The surface this binder covers is made of two helices and their neighboring loops, with exposed tyrosines set among charged and polar side chains. It belongs to a Mov34/MPN/PAD-1 family protein from Nostocaceae.

The target sequence, which may be one domain of that protein, is: MYNPPNLIYISSSVLHQIDQAIPIDNIEYGGALLGPEEETIIDSFILDKHARTDHNTYTPSPELYAEIRDAEFKGIIHSHPQGSSRLSNTDEYSMEECLRQNRHMSYLIAIIITKYDSWSQLQGHELLLSEEKKISCYIFYFYGNGVRSKTISVQESI

The starting design is a three-helix minibinder of 64 residues: MSDEERFEELLRRLARVVERLKERRERGESDNLRLWMQIMYIIQSAKNEEDRERLIEAYDRLMS

Modelled complex:
Amino acid sequence: MYNPPNLIYISSSVLHQIDQAIPIDNIEYGGALLGPEEETIIDSFILDKHARTDHNTYTPSPELYAEIRDAEFKGIIHSHPQGSSRLSNTDEYSMEECLRQNRHMSYLIAIIITKYDSWSQLQGHELLLSEEKKISCYIFYFYGNGVRSKTISVQESI
Amino acid sequence: MSDEERFEELLRRLARVVERLKERRERGESDNLRLWMQIMYIIQSAKNEEDRERLIEAYDRLMS
């Protein structure tokens, strides 16, 4: 696949699992997003139980990889306790390098969980998890000799 | 362990994992998720942002 998808689906059960497993507090939490290799759907989630935690940067633990199969790996999700729904420079470097070193993948999904304020308008790359939490979705893909990222539209799938 | 001893240990680990990654790339292997996770975990283990940036710079040099 030479063009990245324009839309991803996330199953309702995964949204529910993420909401229950990942709080918004002073610690970054994260995990792996999985789905069938040939579909643009995230239908499974694995919490990273061995994650190193800090306020602004999540890095997947090596132990997380032992729980996934490479063909099902779609990307990484983590929370931002300080409220920004955007990827940090460190997040972007990490995700770009992940794709660069895993050329069997056509793209990589990054999802940020943040607090939802009722004053905020959800954008097309965002979904509610609950009254207090939302996700914001990004896609990394190859473009020429490099890697680019952008927001990606997201829809819940039953 | 001193901060410099900690940094040097992280650098040694990084170099070993990068060597394995380069060997796999030379063999044409494209699935390196485990090694990438090890590399990023080492870099994240830096004591502060300055050392993290030093490890990223070292990684870039080792990979070039």
């Amino acid at each position: 696949m030479y063009n990245p998808p324009n839309l991803i689906y996330i199953s309702s059960s995964v949204l529910h699992q993420i909401d229950q497993a990942i709080p918004i507090d002073n610690i970054e939490y994260g995990g792996a997003l999985l789905g069938p290799e040939e579909e643009t759907i995230i239908d499974s989630f694995i919490l990273d139980k061995h994650a190193r935690t800090d306020h602004n940067t999540y890095t997947p633990s090596p132990e997380l990889y032992a729980e996934i199969r490479d063909a099902e790996f779609k990307g990484i999700i983590h929370s931002h306790p300080q409220g920004s729904s955007r990827l940090s420079n460190t997040d972007e470097y990490s995700m770009e390098e992940c794709l660069r070193q895993n050329r069997h993948m056509s793209y990589l999904i990054a999802i940020i969980i943040t607090k939802y304020d009722s004053w905020s308008q959800l954008q097309g790359h965002e979904l509610l998890l609950s009254e207090e939490k939302k996700i914001s979705c990004y896609i990394f893909y190859f473009y020429g000799n490099g890697v680019r990222s952008k927001t990606i539209s997201v829809q819940e799938s039953i | 362990m001193s901060d410099e001893e900690r940094f040097e240990e992280l650098l040694r680990r990084l170099a070993r994992v990068v060597e394995r990654l380069k060997e796999r790339r030379e063999r044409g292997e494209s699935d390196n998720l485990r090694l990438w996770m090890q590399i990023m975990y080492i870099i994240q283990s830096a004591k502060n942002e300055e050392d993290r940036e030093r490890l990223i710079e070292a990684y870039d040099r080792l990979m070039s």

Every structure here is predicted, and every outcome comes from scoring a modelled interface, with no experiment to confirm it. Each mutant is made from the best design so far, the incumbent, and compared with it.

What does Y41L do? The binder's Tyr41, on its second helix, lies against the target's Arg52, Ser61 and Pro62. The mutant is expected to be a weaker binder. Leucine reaches only Pro62, which suggests that the broad tyrosine ring covers this patch better than a shorter, branched side chain can.

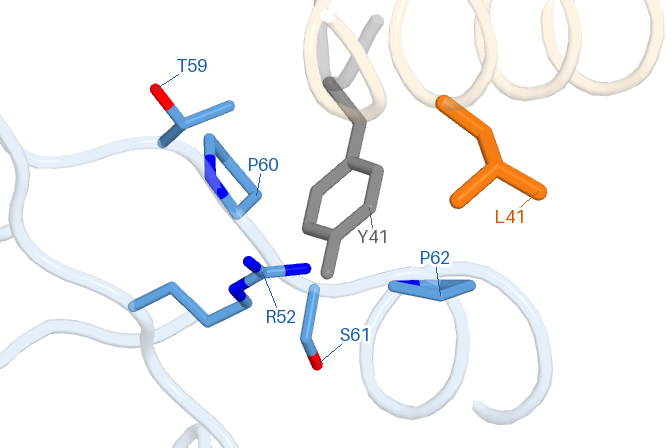
Y41L near the target's Arg52, Ser61 and Pro62, with the old side chain in gray, the new one in orange and target residues in blue. Dashes in these pictures mark polar contacts in a single prediction; a bond that most other predictions lack is treated as absent in the text.

How does N32E fare? In the loop before the binder's second helix, Asn32 hydrogen-bonds to the backbone of the target's Gln101, while its own backbone bonds to the target's Asn102. The modelled interface deteriorates sharply, and the binder can no longer be placed reliably. Glutamate is longer and cannot donate a side-chain hydrogen bond, so the loop probably loses an anchor.

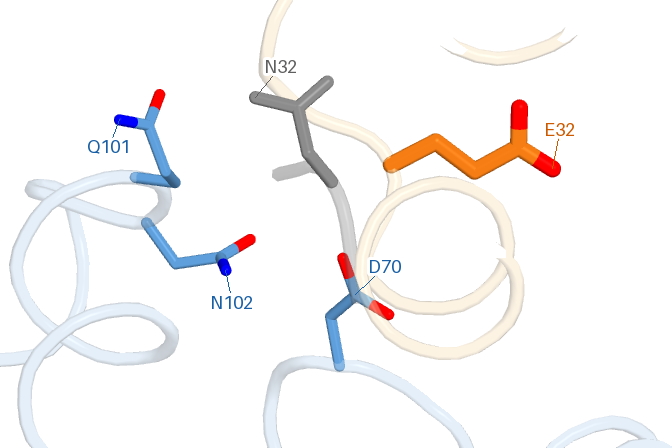
N32E beside the target's Asp70, Gln101 and Asn102.

What happens when S30T, D31N and M37G come together? The binder's loop residue Ser30 meets the target's Arg103 and His104, its Asp31 sits close to the target's Asp70, and its helical Met37 touches the target's Pro60 and Tyr65. This mutant is superior by the score and becomes the incumbent, with all three mutations kept. Thr30 adds a backbone-to-backbone hydrogen bond with His104, Asn31 hydrogen-bonds to Asp70, and Gly37 hardly reaches the target. Relief of repulsion between the two aspartates is a plausible contributor, though this comparison cannot divide the credit.

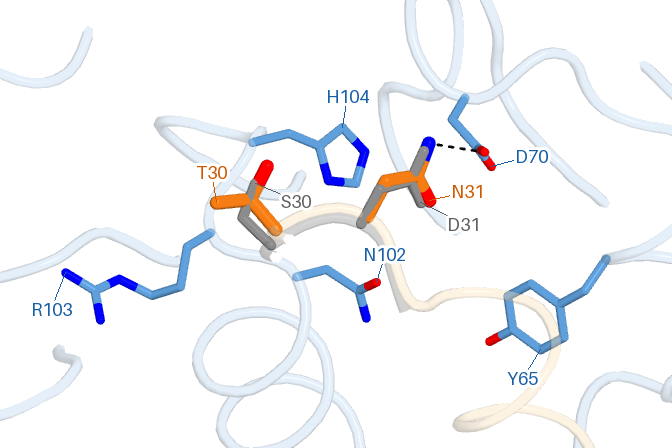
S30T and D31N with the target's Asp70, Arg103 and His104.

Does A15K make a difference? Ala15, on the binder's first helix, has no consistent contact with the target. The score is essentially unchanged, and alanine stays. Lysine finds no lasting partner either, presumably because the position is too far from the interface.

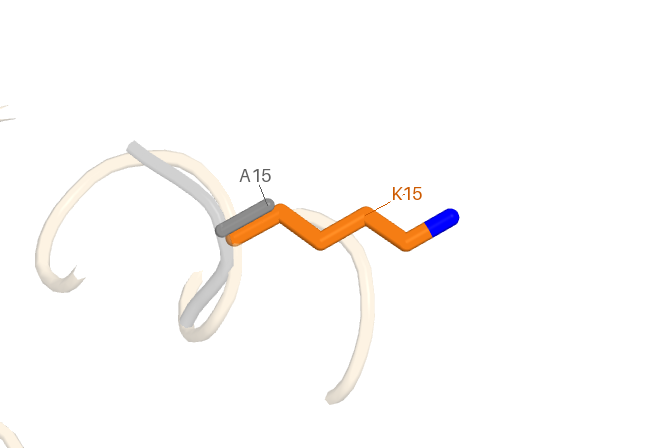
A15K, with no target residue near enough to be drawn.

What comes of reversing a charge with R34E? Arg34, early in the binder's second helix, now rests against the target's Ala66. The modelled interface improves, and Glu34 is carried forward. It lies along the target's Arg69 and forms a salt bridge with it, while the binder's Asn31 gains hydrogen bonds to the same residue. The likely explanation is that a negative charge suits this arginine better than a second positive one.

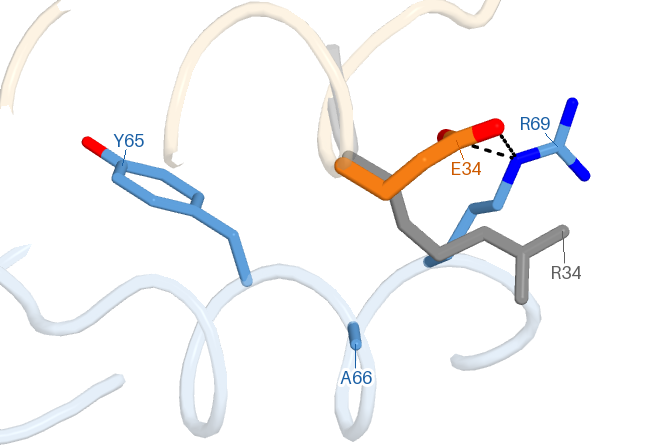
R34E alongside the target's Tyr65, Ala66 and Arg69.

And what of E34K, which replaces the binder glutamate paired with the target's Arg69? It is computed to be unfavorable, so Glu34 remains. Lysine makes no consistent target contact, and the binder's Asn31 turns from Arg69 back to the target's Asp70. With both arginine and lysine trailing glutamate, charge looks like the deciding property here.

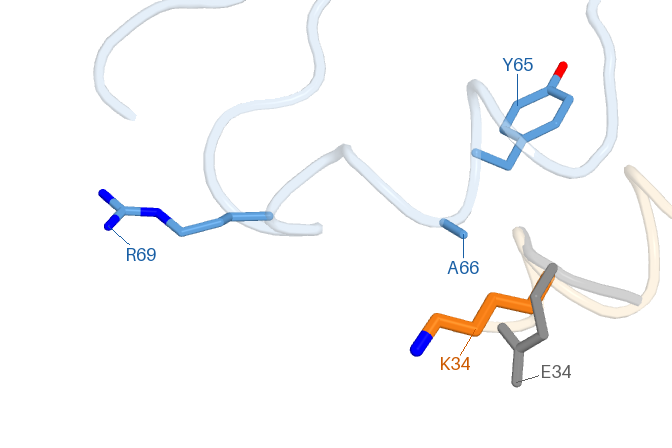
E34K with the target's Tyr65, Ala66 and Arg69.

How does the binder's third helix respond to M63Q? Met63 only grazes the target's Gln101. The mutant comes out about level with the incumbent and is not kept. Glutamine does form hydrogen bonds to the target's Glu97 and Gln101, but near the end of the chain these may be worth little more than the bonds to water they replace.

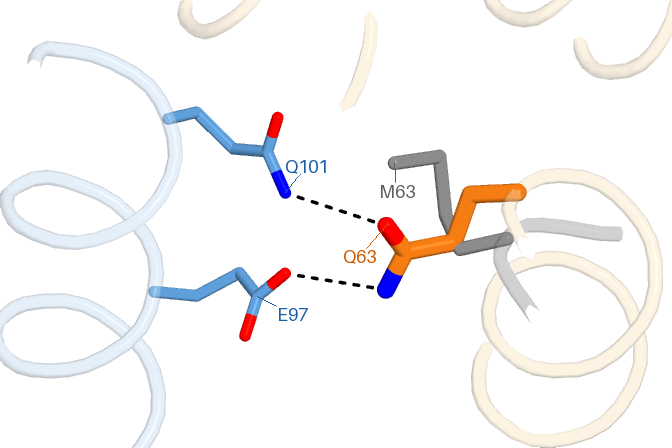
M63Q near the target's Glu97 and Gln101.

What is the combined effect of L33K, Q44E and D60N? The binder's Leu33 nestles among the target's Tyr65, Arg69, Phe73, Asn102 and His104. Its Gln44 meets the target's Arg52 and Thr59, and its Asp60 hydrogen-bonds to the target's Tyr93. The mutant is expected to be a much weaker binder, and it shifts on the target. Lys33 forms a salt bridge with the target's Asp70, Glu44 keeps the old contacts, and Asn60 loses the hydrogen bond. Putting a charge among aromatic rings may cost more than the salt bridge repays, although the three effects cannot be separated.

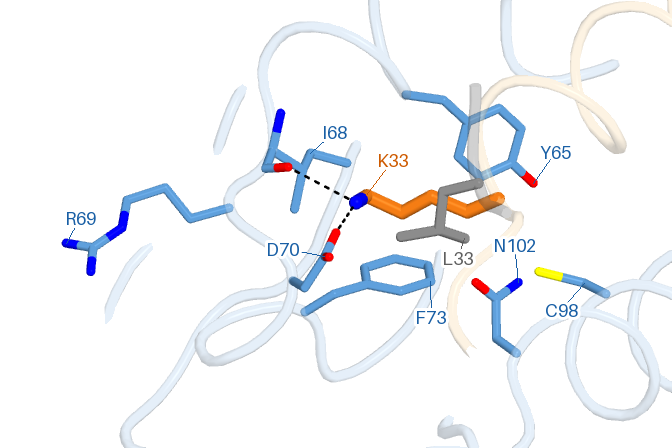
L33K among the target's Tyr65, Ile68, Asp70 and Phe73.

What does adding a ring with G37F do? The binder's Gly37 just brushes the target's Pro62 and Tyr65. The score hardly moves, and glycine is retained. Phenylalanine settles against the target's Pro60, Leu64, Tyr65 and Ile68, but contacts elsewhere disappear, including a hydrogen bond from the binder's Arg25 to the target's Gln101. The gains and losses may simply cancel.

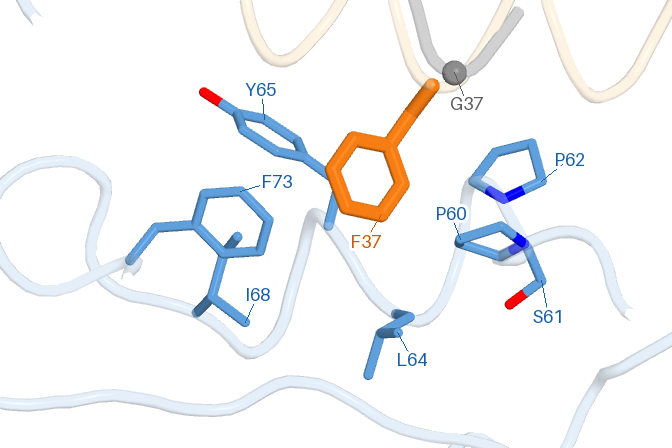
G37F beside the target's Pro60, Leu64, Tyr65 and Ile68.

How does Q44K compare? Gln44, late in the binder's second helix, touches the target's Thr59 and bonds through its backbone to the target's Arg52. The mutant is inferior by the score. Lysine gains hydrogen bonds to the target's Thr57 but loses the one to Arg52, and the binder's Arg6 ends up near that arginine. More positive charge may be unwelcome in this corner.

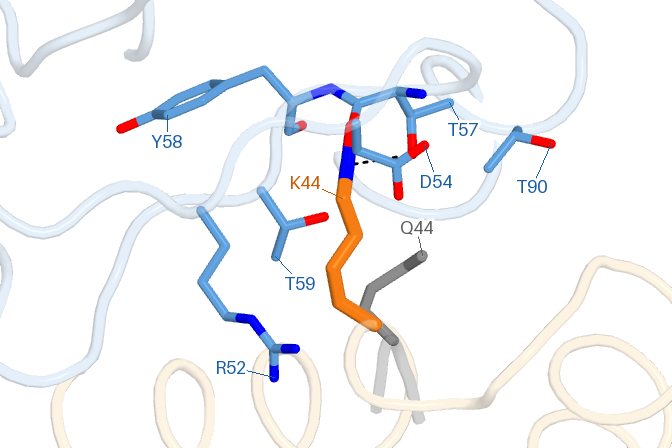
Q44K with the target's Arg52, Thr57 and Thr59.

What follows from T30Q, L33S and W36R together? The binder's Thr30 pairs with the backbone of the target's Arg103 and His104, its Leu33 sits against the target's Tyr65 and Phe73, and its Trp36 covers the target's Tyr65, Ser94, Glu97 and Cys98. The combination is computed to be highly unfavorable, and no dependable bound arrangement emerges. Turning two central hydrophobic residues polar is a likely cause, but no single mutation can be blamed.

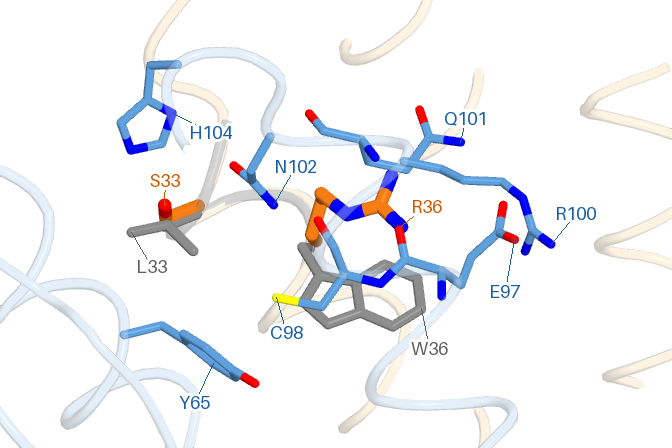
L33S and W36R, overlaid on the earlier design's pose, near the target's Tyr65, Glu97, Cys98 and Asn102.

What about L33N alone? It replaces the binder leucine that lies against the rings of the target's Tyr65 and Phe73. The modelled interface deteriorates severely, leaving the binder's position uncertain. Asparagine is close to leucine in size but polar, so this single mutation points to a need for hydrophobic character at the site.

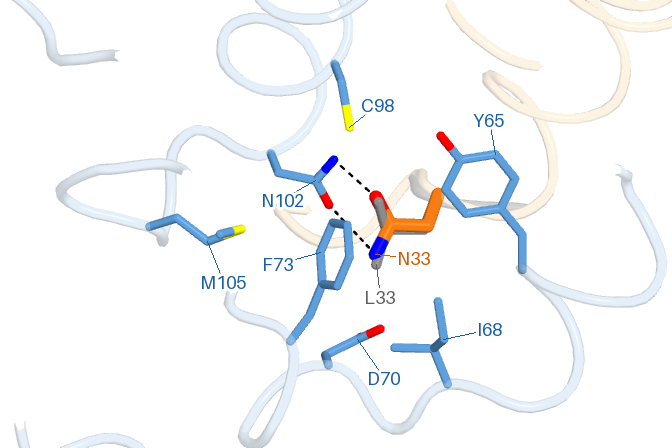
L33N with the target's Tyr65, Ile68, Phe73 and Asn102.

Where do E34Q, M40L and S45T lead? Along the binder's second helix, Glu34 holds the salt bridge to the target's Arg69, while Met40 skims the target's Thr59 and Ser94, and Ser45 the target's Arg52. The mutant is far inferior by the score. Gln34 loses the salt bridge, and Leu40 and Thr45 make only glancing contacts. Loss of the charge pair fits the other results at position 34, though the accompanying mutations may contribute.

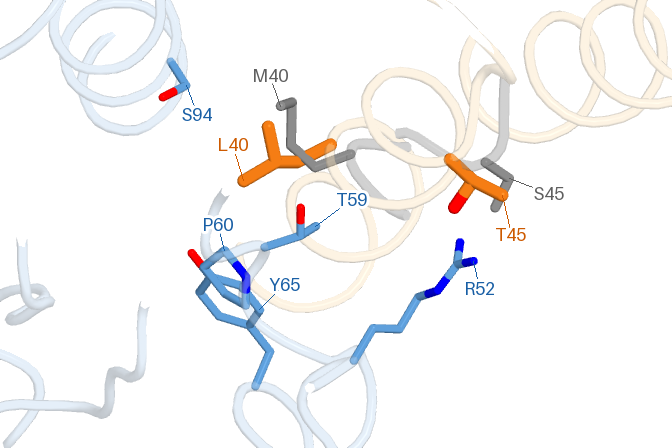
M40L and S45T near the target's Arg52, Thr59 and Ser94.

What does restoring a starting residue with N31D show? The binder's Asn31 hydrogen-bonds with the target's Arg69 and touches its His104. The reversion is computed to be unfavorable. Aspartate keeps the His104 contact but gives up Arg69 and again puts a negative charge near the target's Asp70. This isolates one part of the earlier triple mutation and supports the idea that removing that repulsion helps.

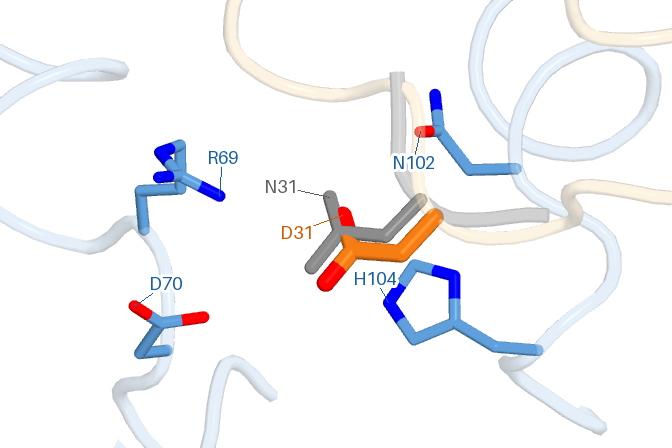
N31D beside the target's Arg69, Asp70 and His104.

Does trimming a side chain with I56V matter? Ile56, on the binder's third helix, leans on the target's Tyr93. The two designs score about the same, so isoleucine stays. Valine still reaches Tyr93, suggesting that the extra carbon is dispensable.

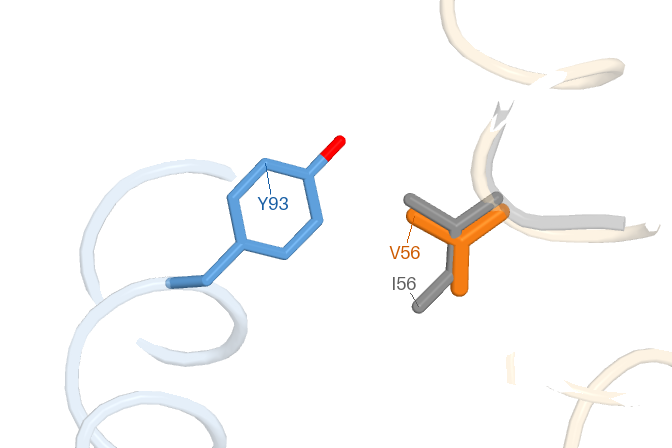
I56V next to the target's Tyr93.

How does the binder's loop take N31Y? Asn31 again starts from its hydrogen bonds with the target's Arg69 and its contact with the target's His104. A much weaker binder is expected. Tyrosine lies against the target's Asp70 and His104, the Arg69 bonds vanish, and the binder's Thr30 loses its backbone pairing with the target's Arg103. The bulky ring probably disturbs the fit of the loop, so being neutral is not enough here.

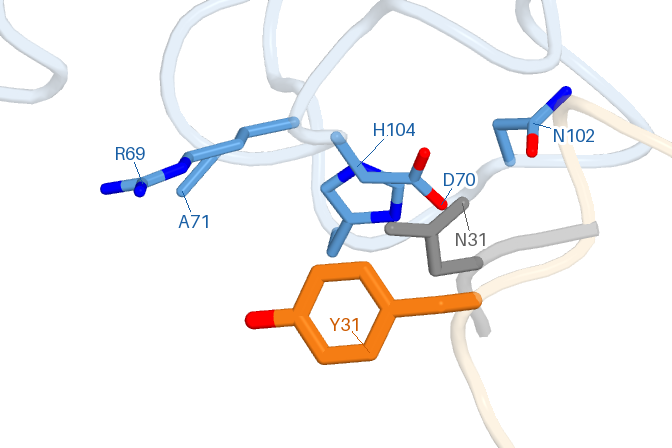
N31Y with the target's Arg69, Asp70 and His104.

What is the effect of exchanging aromatics with W36F? The binder's Trp36 spans the target's Tyr65, Ser94, Glu97 and Cys98. The mutant is expected to be a stronger binder and takes over as the incumbent. Phenylalanine keeps Tyr65, Glu97 and Cys98 while trading Ser94 for the target's Gln101. The smaller ring may sit more comfortably between the target's helices, but the contacts alone do not explain the gain.

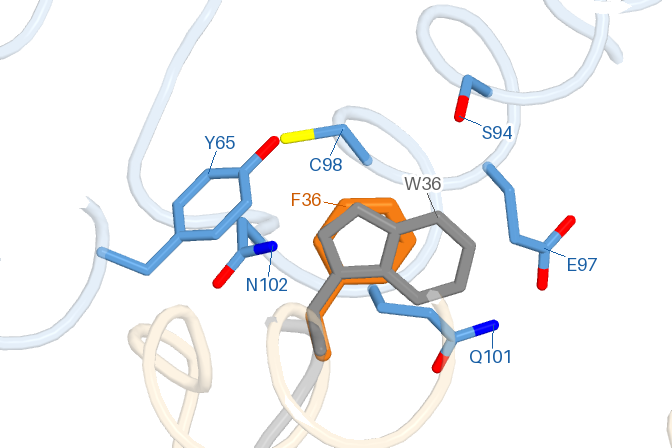
W36F among the target's Tyr65, Ser94, Glu97, Cys98 and Gln101.

How do L33I, G37L and Q44Y behave as a set? The binder's Leu33 contacts the target's Tyr65, Phe73, Asn102 and His104, its Gly37 scarcely meets the target, and its Gln44 touches the target's Thr59. The modelled interface deteriorates greatly. Ile33 keeps the same partners, Leu37 reaches the target's Pro60 and Tyr65, and Tyr44 hydrogen-bonds to the target's Ser94. Yet the binder's Glu34 loses its salt bridge to the target's Arg69, so the new side chains may together seat the helix less well.

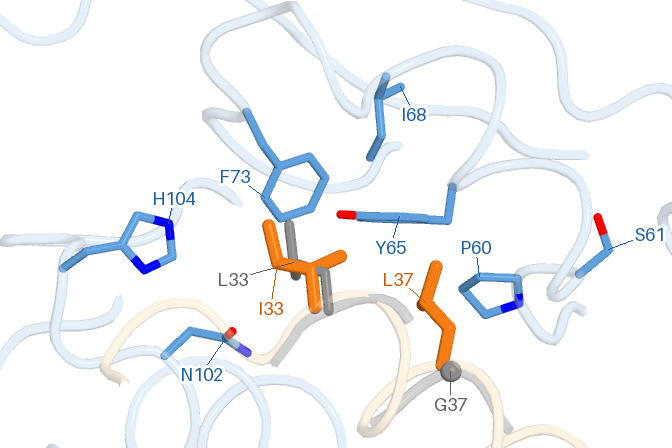
L33I and G37L near the target's Pro60, Tyr65 and Phe73.

What do G37N, M40F and Y59E produce? The binder's Gly37 and Met40 touch the target only lightly, while its Tyr59 rests on the target's Glu97 and hydrogen-bonds to it. This mutant is far inferior by the score, with no trustworthy placement from which to read contacts. Glu59 could repel Glu97 and Phe40 could crowd the interface, but neither idea is tested alone.

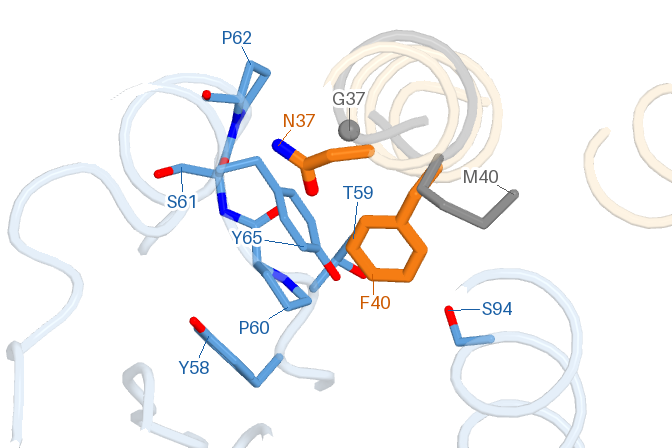
M40F and G37N, overlaid on the earlier design's pose, near the target's Thr59, Pro60, Tyr65 and Ser94.

The best design overall carries S30T, D31N, R34E, W36F and M37G. It is far superior to the start by the score, and its interface is predicted with confidence. Its sequence is: MSDEERFEELLRRLARVVERLKERRERGETNNLELFGQIMYIIQSAKNEEDRERLIEAYDRLMS

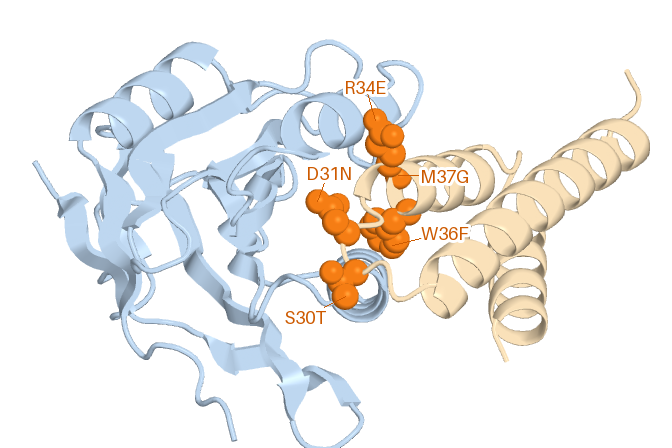
The whole final complex, with the target in pale blue, the binder in pale orange and side chains that differ from the start as orange spheres.

The predictions favor a binder whose loop fits closely against the target's backbone from Gln101 to His104. In that loop, Thr30 pairs backbone to backbone, and positions 31 and 32 do best with asparagine, a compact, neutral hydrogen-bond donor. On the binder's second helix, they favor hydrophobic Leu33 against the target's Tyr65 and Phe73, negative Glu34 opposite the target's Arg69, phenylalanine over tryptophan at 36, and the Tyr41 ring across the target's Arg52 and Pro62. The binder's Ile56, Tyr59 and Asp60 extend the interface over the target's Tyr93 and Glu97, although Tyr59 and Asp60 are never changed alone.

There is room for choice at binder positions 15, 37, 56 and 63, where the single mutations tried make little difference. The predictions disfavor a polar residue at 33, an acid at 31 or 32, a bulky ring at 31, and a positive charge at 34 or 44. They also give little reward for added contacts when the loop's hydrogen bonds or the salt bridge to the target's Arg69 are lost in exchange.